# Changes to a minibinder against bacterial glutathione S-transferase

The target is a bacterial glutathione S-transferase.

Target sequence: MKLVIGNKNYSSWSLRPWLLLRQAGIDFEEVQVRLFTGSFAAEIARYSPAGKVPALVDGEVTVWDSLAICEYLAERFPEKNLWPAERAQRAVARAVCAEMHSGFGNLRSQLPMNVTAVLPGRGWNVAVQRDVERIAAIWEGLRQQHGANGPFLFGGFTVADAFFAPVVSRFATYGIHLPDDAEDAKAYADFMLALPAMQQWIAGAREERDFLADDEPYRLAPDRPDAIIINH

Starting binder: GLSEEIVKDLLRLMKFLVNLFKYYKNKYLKYGDKKYIEKFIELMKDLIKNNGFEEYFGSVEDTIDYLKYYENRDITEDDVEEIFR

Modelled complex:
């Protein structure tokens, strides 16, 4: 089984299935295709009809799109319990994954994933904060409901945690503060950032050393972590 | 008066600025380098302008005085209405 991913520093969509596989203890071969290189289009075409990362190759089966990959894995490895077992909880888990997959446009566009950077004060605006408030409400509610059952959103680790993992990194990179009354959501963010698999991803991102200008709206070069956005 | 939505957005901005101020103040206190103060002022001006609130804020000095005052205090919608009246 192969998971085709982009740069670990930038590819939030790649992180979702990667974290799911690592945290669930599912063996896979990692195939990295560097984003926005001269060879990217040719390399990705070998694995993905959509021409995008991530893509999963499992024998004769190819699955693209981060949510579709996670659903495939949940069906393929039912013993890993990648969705909540109870039907109503599983419906909620899918709903919040779908909301994260298709929504939060201000957060996603203004705070592009950059797991190795420290850019406090960059990208934030009031529309971003409204997205943060909705995410915090989702996390706070689930942690209050399921906190006695374990440290993940639904107690045990599920696709929902994998889907929100890139948001945890975005909050860290850009200095985002959760609402004052979201204490359990803050604890969840700290817990997810500290996961060994999450730290493994970040360490791998540091080894890449690529600087992708299209994904770096807030700095001019890797040796200038504080660089001002000139064209605002 | 200010509309309810403007008050809420100014509250969001003030809370973000207070937290950013605390971050850079702690860097300055730890390392003694004025670049941290200069960086904060630059970021503060950009945040105020980029959110469309430049006309609501006075001088840099007055703004920083408000941030210092709320460093260890809750800031409310009523406070925002008083600050930006």
């Amino acid at each position: 089984m192969k998971l085709v991913i982009g740069n670990k520093n930038y590819s939030s969509w790649s992180l979702r299935p990667w974290l799911l596989l690592r945290q669930a203890g599912i063996d896979f071969e990692e195939v990295q295709v560097r984003l926005f290189t001269g060879s990217f289009a040719a390399e990705i075409a070998r694995y993905s009809p959509a021409g995008k990362v991530p893509a999963l190759v499992d024998g004769e089966v190819t699955v693209w799109d981060s949510l579709a990959i996670c659903e495939y894995l949940a069906e393929r490895f039912p013993e890993k319990n990648l969705w909540p077992a109870e039907r109503a909880q599983r419906a909620v888990a899918r709903a919040v994954c779908a909301e994260m997959h298709s929504g939060f446009g201000n957060l996603r566009s203004q705070l592009p994933m950059n797991v190795t950077a420290v850019l406090p004060g960059r990208g934030w605006n009031v529309a971003v904060q409204r997205d943060v408030e909705r995410i915090a409400a989702i996390w706070e509610g689930l942690r209050q409901q399921h906190g006695a059952n374990g440290p993940f959103l639904f107690g045990g680790f599920t696709v929902a945690d994998a889907f929100f993992a890139p948001v945890v990194s975005r909050f860290a990179t850009y200095g985002i503060h959760l609402p004052d009354d979201a204490e359990d959501a803050k604890a969840y963010a700290d817990f997810m950032l500290a996961l060994p698999a999450m730290q493994q991803w970040i360490a791998g991102a540091r080894e890449e050393r690529d600087f992708l200008a299209d994904d770096e709206p807030y700095r001019l070069a890797p040796d200038r972590p504080d660089a001002i956005i000139i064209n605002h | 008066g200010l509309s309810e939505e403007i008050v809420k957005d100014l509250l969001r901005l003030m809370k973000f600025l207070v937290n950013l101020f605390k971050y850079y103040k702690n860097k300055y206190l730890k390392y003694g380098d004025k670049k941290y103060i200069e960086k904060f002022i630059e970021l503060m001006k950009d945040l105020i302008k980029n959110n469309g609130f430049e006309e609501y804020f006075g001088s840099v000095e007055d703004t920083i005085d408000y941030l210092k005052y709320y460093e260890n205090r809750d800031i409310t919608e009523d406070d925002v209405e008083e600050i930006f009246r």

All structures and binding outcomes here are computed predictions, with nothing measured in the laboratory.

## Round 1: F21Y

With F21Y, predicted binding goes up. The change adds a hydroxyl to a ring in the binder's first helix, but neither phenylalanine nor tyrosine makes a lasting contact with the target. Elsewhere, binder Arg12 stops packing against target Arg130. The contacts offer no clear explanation for the gain. This variant becomes the incumbent, the best design so far and the basis for the next change.

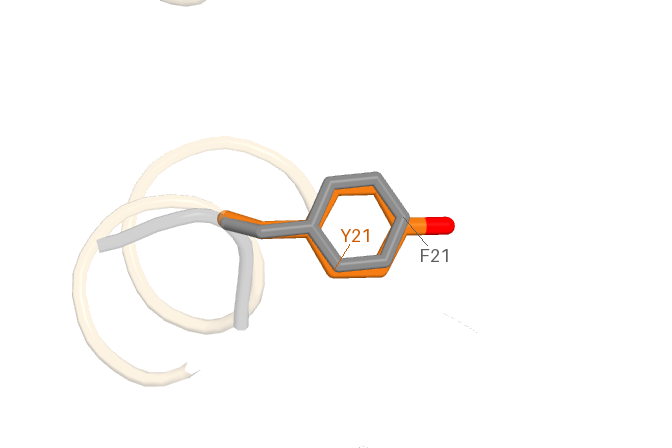
F21Y, with the old side chain in gray and the new in orange; target residues, blue in these close-ups, are too distant to appear. These views use one predicted model apiece and draw its polar contacts as dashes; only those that persist from model to model count as bonds in the text.

## Round 2: L43I

L43I weakens predicted binding to the target. Leu43, in the binder's second helix, rests against Arg122 in a target loop. Isoleucine keeps that contact and adds target Gly121, while binder Glu42 gains a salt bridge to Arg122, so lost contacts do not explain the result. Isoleucine branches closer to the backbone and may fit this helical position less well. Leu43 stays.

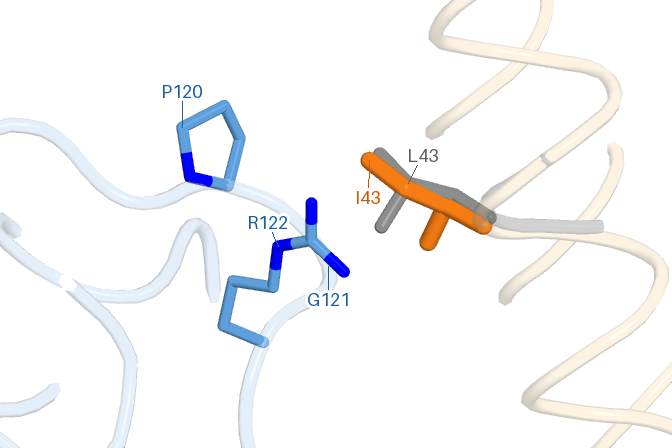
L43I beside target Pro120, Gly121 and Arg122.

## Round 3: L43W

The L43W variant is predicted to associate with the target less readily than the incumbent. Tryptophan reaches target Gly121 as well as Arg122, but the binder shifts. Its Leu20 loses target Pro120 and Gly121, and its Tyr24 loses Pro120, although Arg12 regains Arg130. The large ring probably finds room at the expense of the first helix's hold on the loop. The change is dropped.

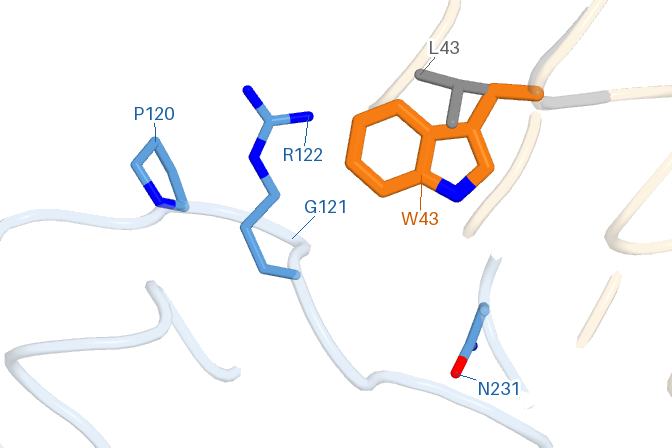
L43W, with the old binder laid onto the new pose, near target Pro120, Gly121, Arg122 and Asn231.

## Round 4: E5D/D46K

With E5D/D46K in place, the binder is expected to underperform the incumbent. In the first helix, Glu5 only grazes target Arg130, and the shorter aspartate has no consistent partner. In the second, Asp46 brushes target Arg122, with which it forms a salt bridge in the starting design, whereas lysine brushes target Ile229 and Ile230. Both changes take an acid away from a target arginine, so either could be responsible. Neither is kept.

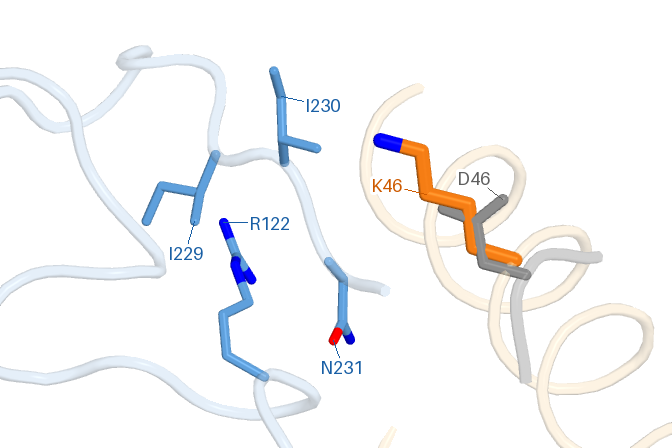
D46K near target Arg122, Ile229, Ile230 and Asn231.

## Round 5: D9L

For D9L, predicted binding is much lower. Asp9, in the binder's first helix, lies against target Val126 and forms a salt bridge with target Arg130. With leucine, the binder cannot be placed with confidence, so there are no reliable new contacts to read. Leucine might suit the valine but cannot pair with the arginine, which suggests that the charge matters here. Asp9 stays.

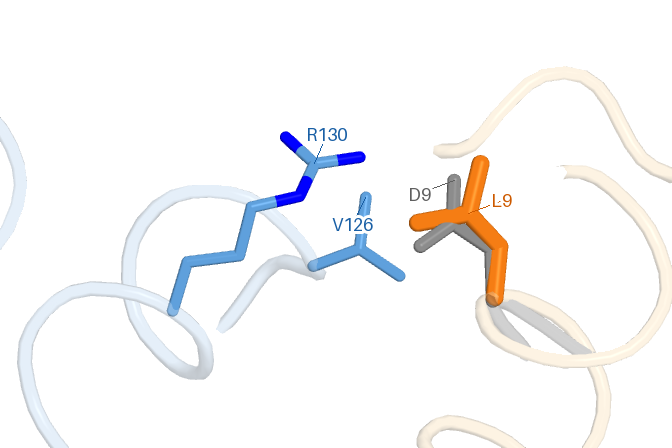
D9L, laid onto the earlier design's pose, beside target Val126 and Arg130.

## Round 6: R12M

Adding R12M to the binder should make binding far weaker, according to the prediction. Arg12, one helical turn beyond Asp9, lies along target Trp124 and Gln129 and forms a salt bridge with Glu133, despite the nearby positive charge of Arg130. Methionine preserves the Trp124 and Gln129 contacts but loses Glu133. The salt bridge is apparently worth more than relief from the repulsion, and Arg12 is retained.

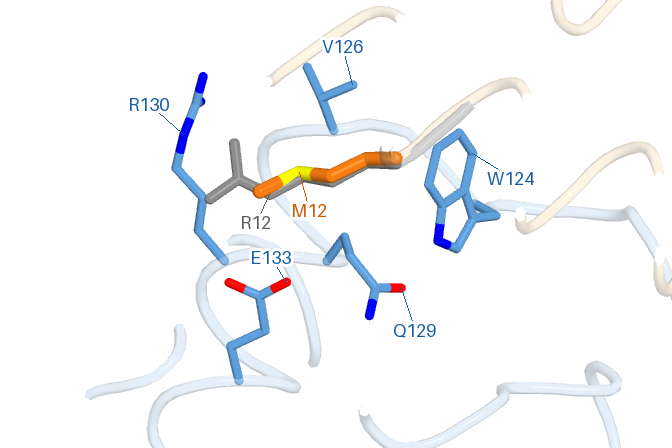
R12M among target Trp124, Val126, Gln129, Arg130 and Glu133.

## Round 7: L20V/L43F

With L20V/L43F, predicted binding falls sharply. Binder Leu20 covers target Pro120 and Gly121, and binder Leu43 meets the adjacent Arg122. The variant has no dependable placement on the target. Valine may be too short and phenylalanine too bulky for this loop, but their effects cannot be separated. Both leucines remain.

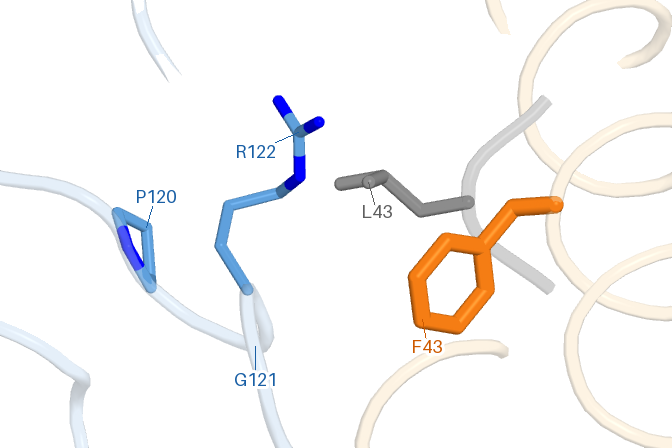
L43F with target Pro120, Gly121 and Arg122.

## Round 8: E5R/K39R

E5R/K39R greatly weakens predicted binding. Binder position 5 goes from an acid at the fringe of target Arg130 to a positive charge close to it. Lys39, in the binder's second helix, already sits near the like charge of target Arg122, and arginine preserves that mismatch. The new repulsion at position 5 is a plausible cause, though neither change is tested alone. The incumbent stands.

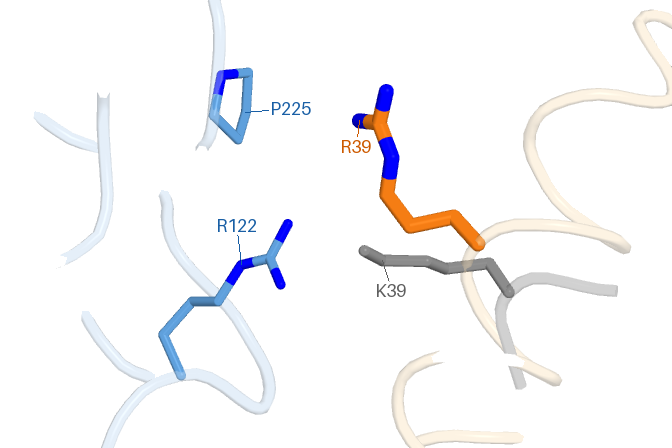
K39R near target Arg122 and Pro225.

## Round 9: Y24F/D65S

The Y24F/D65S variant is predicted to associate more readily than the incumbent. In the binder's first helix, Phe24 lies against target Pro120 just as Tyr24 does. Aromatic faces suit proline rings, and this contact evidently needs no hydroxyl. Position 65, in the third helix, has no regular target contact as either aspartate or serine. The contacts do not reveal which change helps, and both pass into the new incumbent.

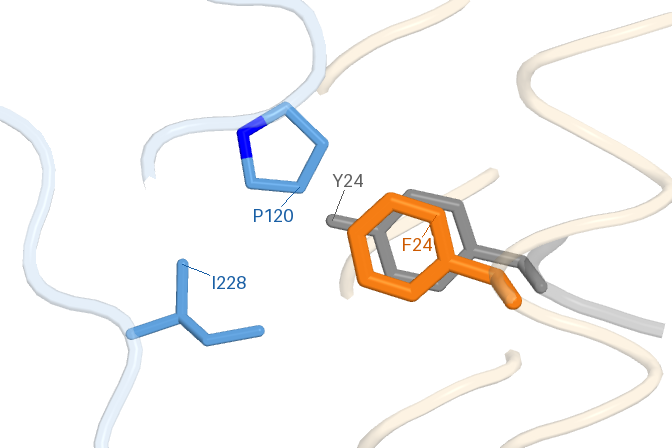
Y24F with target Pro120 and Ile228.

## Round 10: Y21F/R73E

With Y21F/R73E in place, the binder is expected to fall well short of the incumbent. This undoes the first round's change and reverses a charge in a binder loop. Neither position holds a contact with the target, before or after. Yet the binder shifts, breaking the salt bridge between its Asp46 and target Arg122 and moving its Lys39 away from that arginine. The effect seems indirect and cannot be assigned to one change. Tyr21 and Arg73 stay.

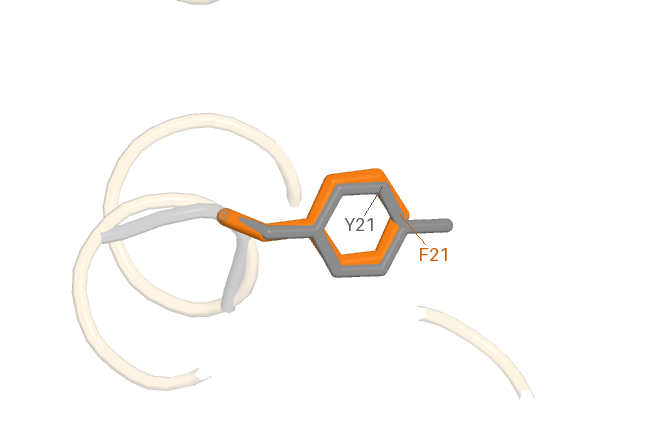
Y21F, with no target residue near enough to draw.

## Round 11: L13I/L20I

For L13I/L20I, predicted binding is far lower. Both positions lie in the binder's first helix. Ile13 still meets target Trp124, as leucine does, while Ile20 keeps target Gly121 but loses Pro120. Binder Lys39 also leaves the vicinity of target Arg122. Hydrophobicity is nearly unchanged, so shape or isoleucine's lower helix propensity is the likelier cause, at either position or both. The pair is discarded.

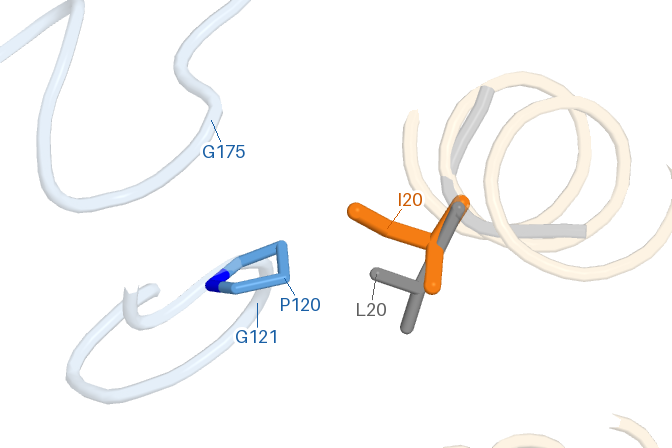
L20I near target Pro120, Gly121 and Gly175.

## Round 12: L43I

Adding L43I to the present incumbent is predicted to make binding much weaker. As in round 2, isoleucine touches target Gly121 in addition to the Arg122 that leucine contacts, and the contacts do not account for the loss. The same direction in two backgrounds supports a preference for leucine's shape, and Leu43 stays.

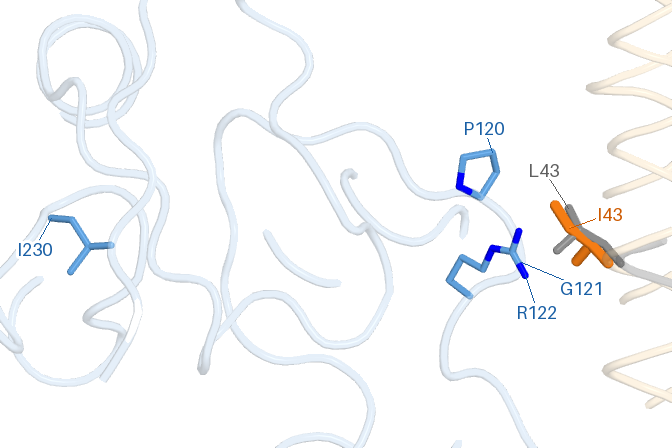
L43I with target Pro120, Gly121, Arg122 and Ile230.

## Round 13: Y66K

With Y66K, predicted binding rises. An aromatic side chain in the binder's third helix becomes a flexible, positive one, and neither engages the target consistently. Lysine may suit the helix or the binder's overall charge better, but the contacts cannot tell us. Lys66 joins the incumbent.

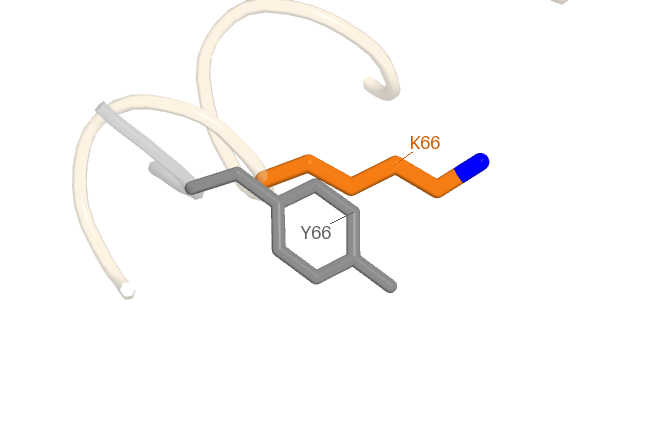
Y66K, with no target residue within drawing range.

## Round 14: R12Y/N19H

R12Y/N19H severely weakens predicted binding. In the incumbent, Arg12 touches target Trp124, Gln129 and Arg130 and pairs with Glu133, while Asn19, further along the same helix, rests against target His177. The variant yields no trustworthy binding arrangement. Tyrosine, like methionine in round 6, cannot make the salt bridge, which could be explanation enough, though His19 may also contribute. Neither change is kept.

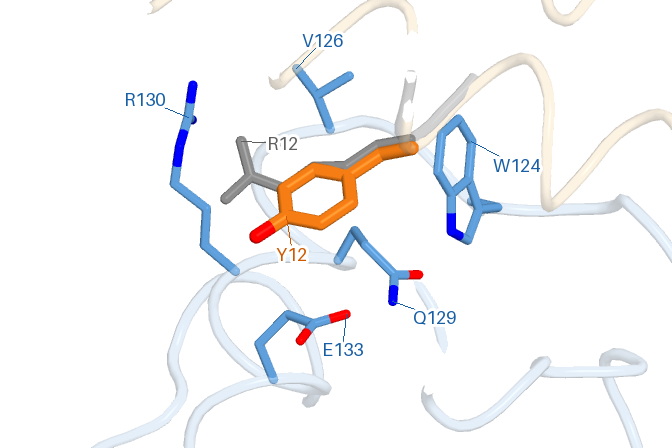
R12Y among target Trp124, Val126, Gln129, Arg130 and Glu133.

## Round 15: N51L

The N51L variant is predicted to associate less readily than the incumbent. Asn51, in the binder's second helix, touches target Asn125 and hydrogen-bonds to the backbone of Val126. Leucine's side chain cannot make that bond. The binder adopts a different pose, with Leu51 against target Pro196, suggesting that the hydrogen bond helps fix its position. Asn51 stays.

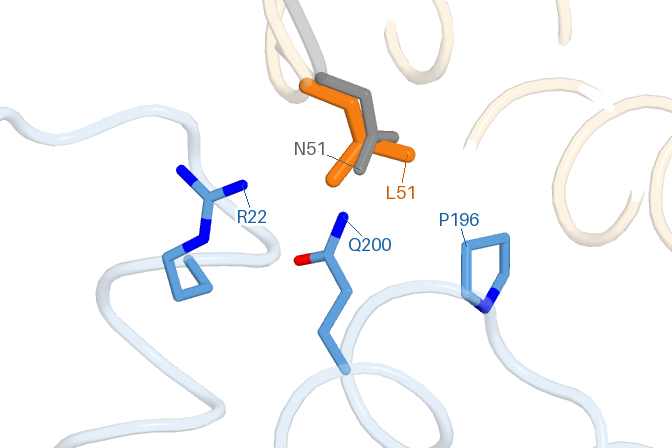
N51L, with the old binder laid onto the new pose, near target Arg22, Pro196 and Gln200.

## Round 16: D9W/L43E

With D9W/L43E in place, the binder is expected to trail the incumbent by a wide margin, and its position on the target becomes uncertain. Tryptophan removes the acid that lies on target Val126 and pairs with Arg130. Glutamate replaces a leucine that in this incumbent covers both target Gly121 and Arg122. Any attraction to Arg122 fails to rescue the variant. Losing Asp9 fits round 5, but the blame cannot be divided, and both changes are dropped.

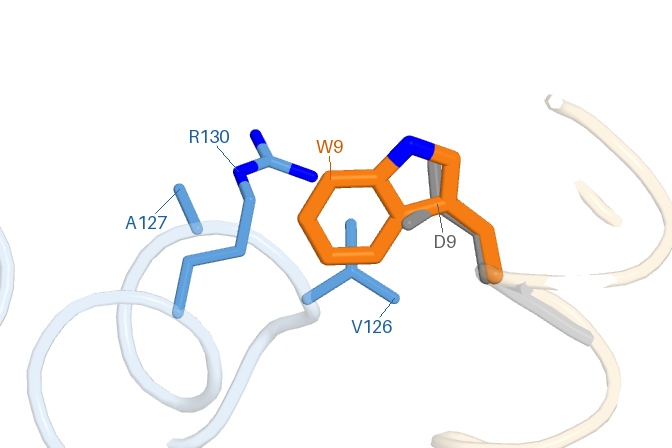
D9W, laid onto the earlier design's pose, beside target Val126, Ala127 and Arg130.

## The resulting design

The best design is the incumbent from round 13, carrying F21Y/Y24F/D65S/Y66K. It is predicted to bind far better than the starting design, with a confidently modelled interface.

Final binder: GLSEEIVKDLLRLMKFLVNLYKYFKNKYLKYGDKKYIEKFIELMKDLIKNNGFEEYFGSVEDTISKLKYYENRDITEDDVEEIFR

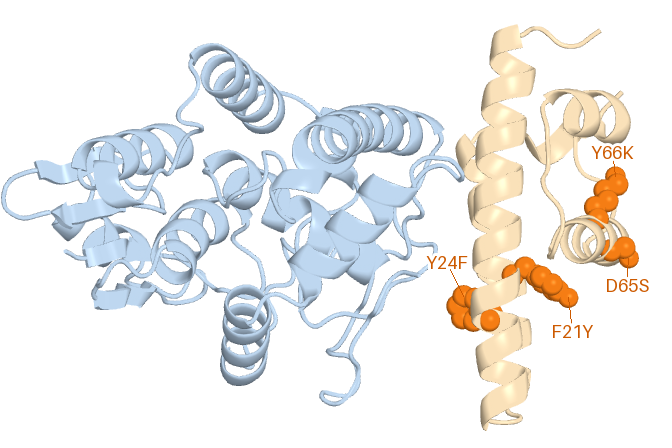
The final complex, with the target in pale blue, the binder in pale orange and side chains that differ from the start as orange spheres.

## What this target wants from a binder

The predictions favor complementary charges against the target helix: an acid at binder position 9 for Arg130, and arginine at position 12 for Glu133. They also favor asparagine at binder position 51, hydrogen-bonded to the target's Val126 backbone. Hydrophobic replacements at all three positions lower predicted binding.

Along the target loop from Pro120 to Trp124, the predictions favor nonpolar side chains of the right shape. Binder Leu13, Phe16 and Leu47 meet Trp124, while Leu20, Tyr23 and Phe24 cover Pro120, and Leu43 lies on Gly121 and Arg122. Every variant replacing Leu13, Leu20 or Leu43 fares worse, although only position 43 is tested alone. Larger rings and isoleucine are best avoided there.

At the edges of the final model, binder Glu42 and Asp46 pair with target Arg122, Lys15 pairs with target Asp180, and Asn19 touches target His177. None is tested singly, but paired changes argue against new positive charges at binder positions 5 and 46, near the target's arginines.

Overall, the predictions favor preserving this interface. Of the four retained changes, only Y24F touches the target, and it keeps an existing contact, so positions outside the contact surface deserve attention too.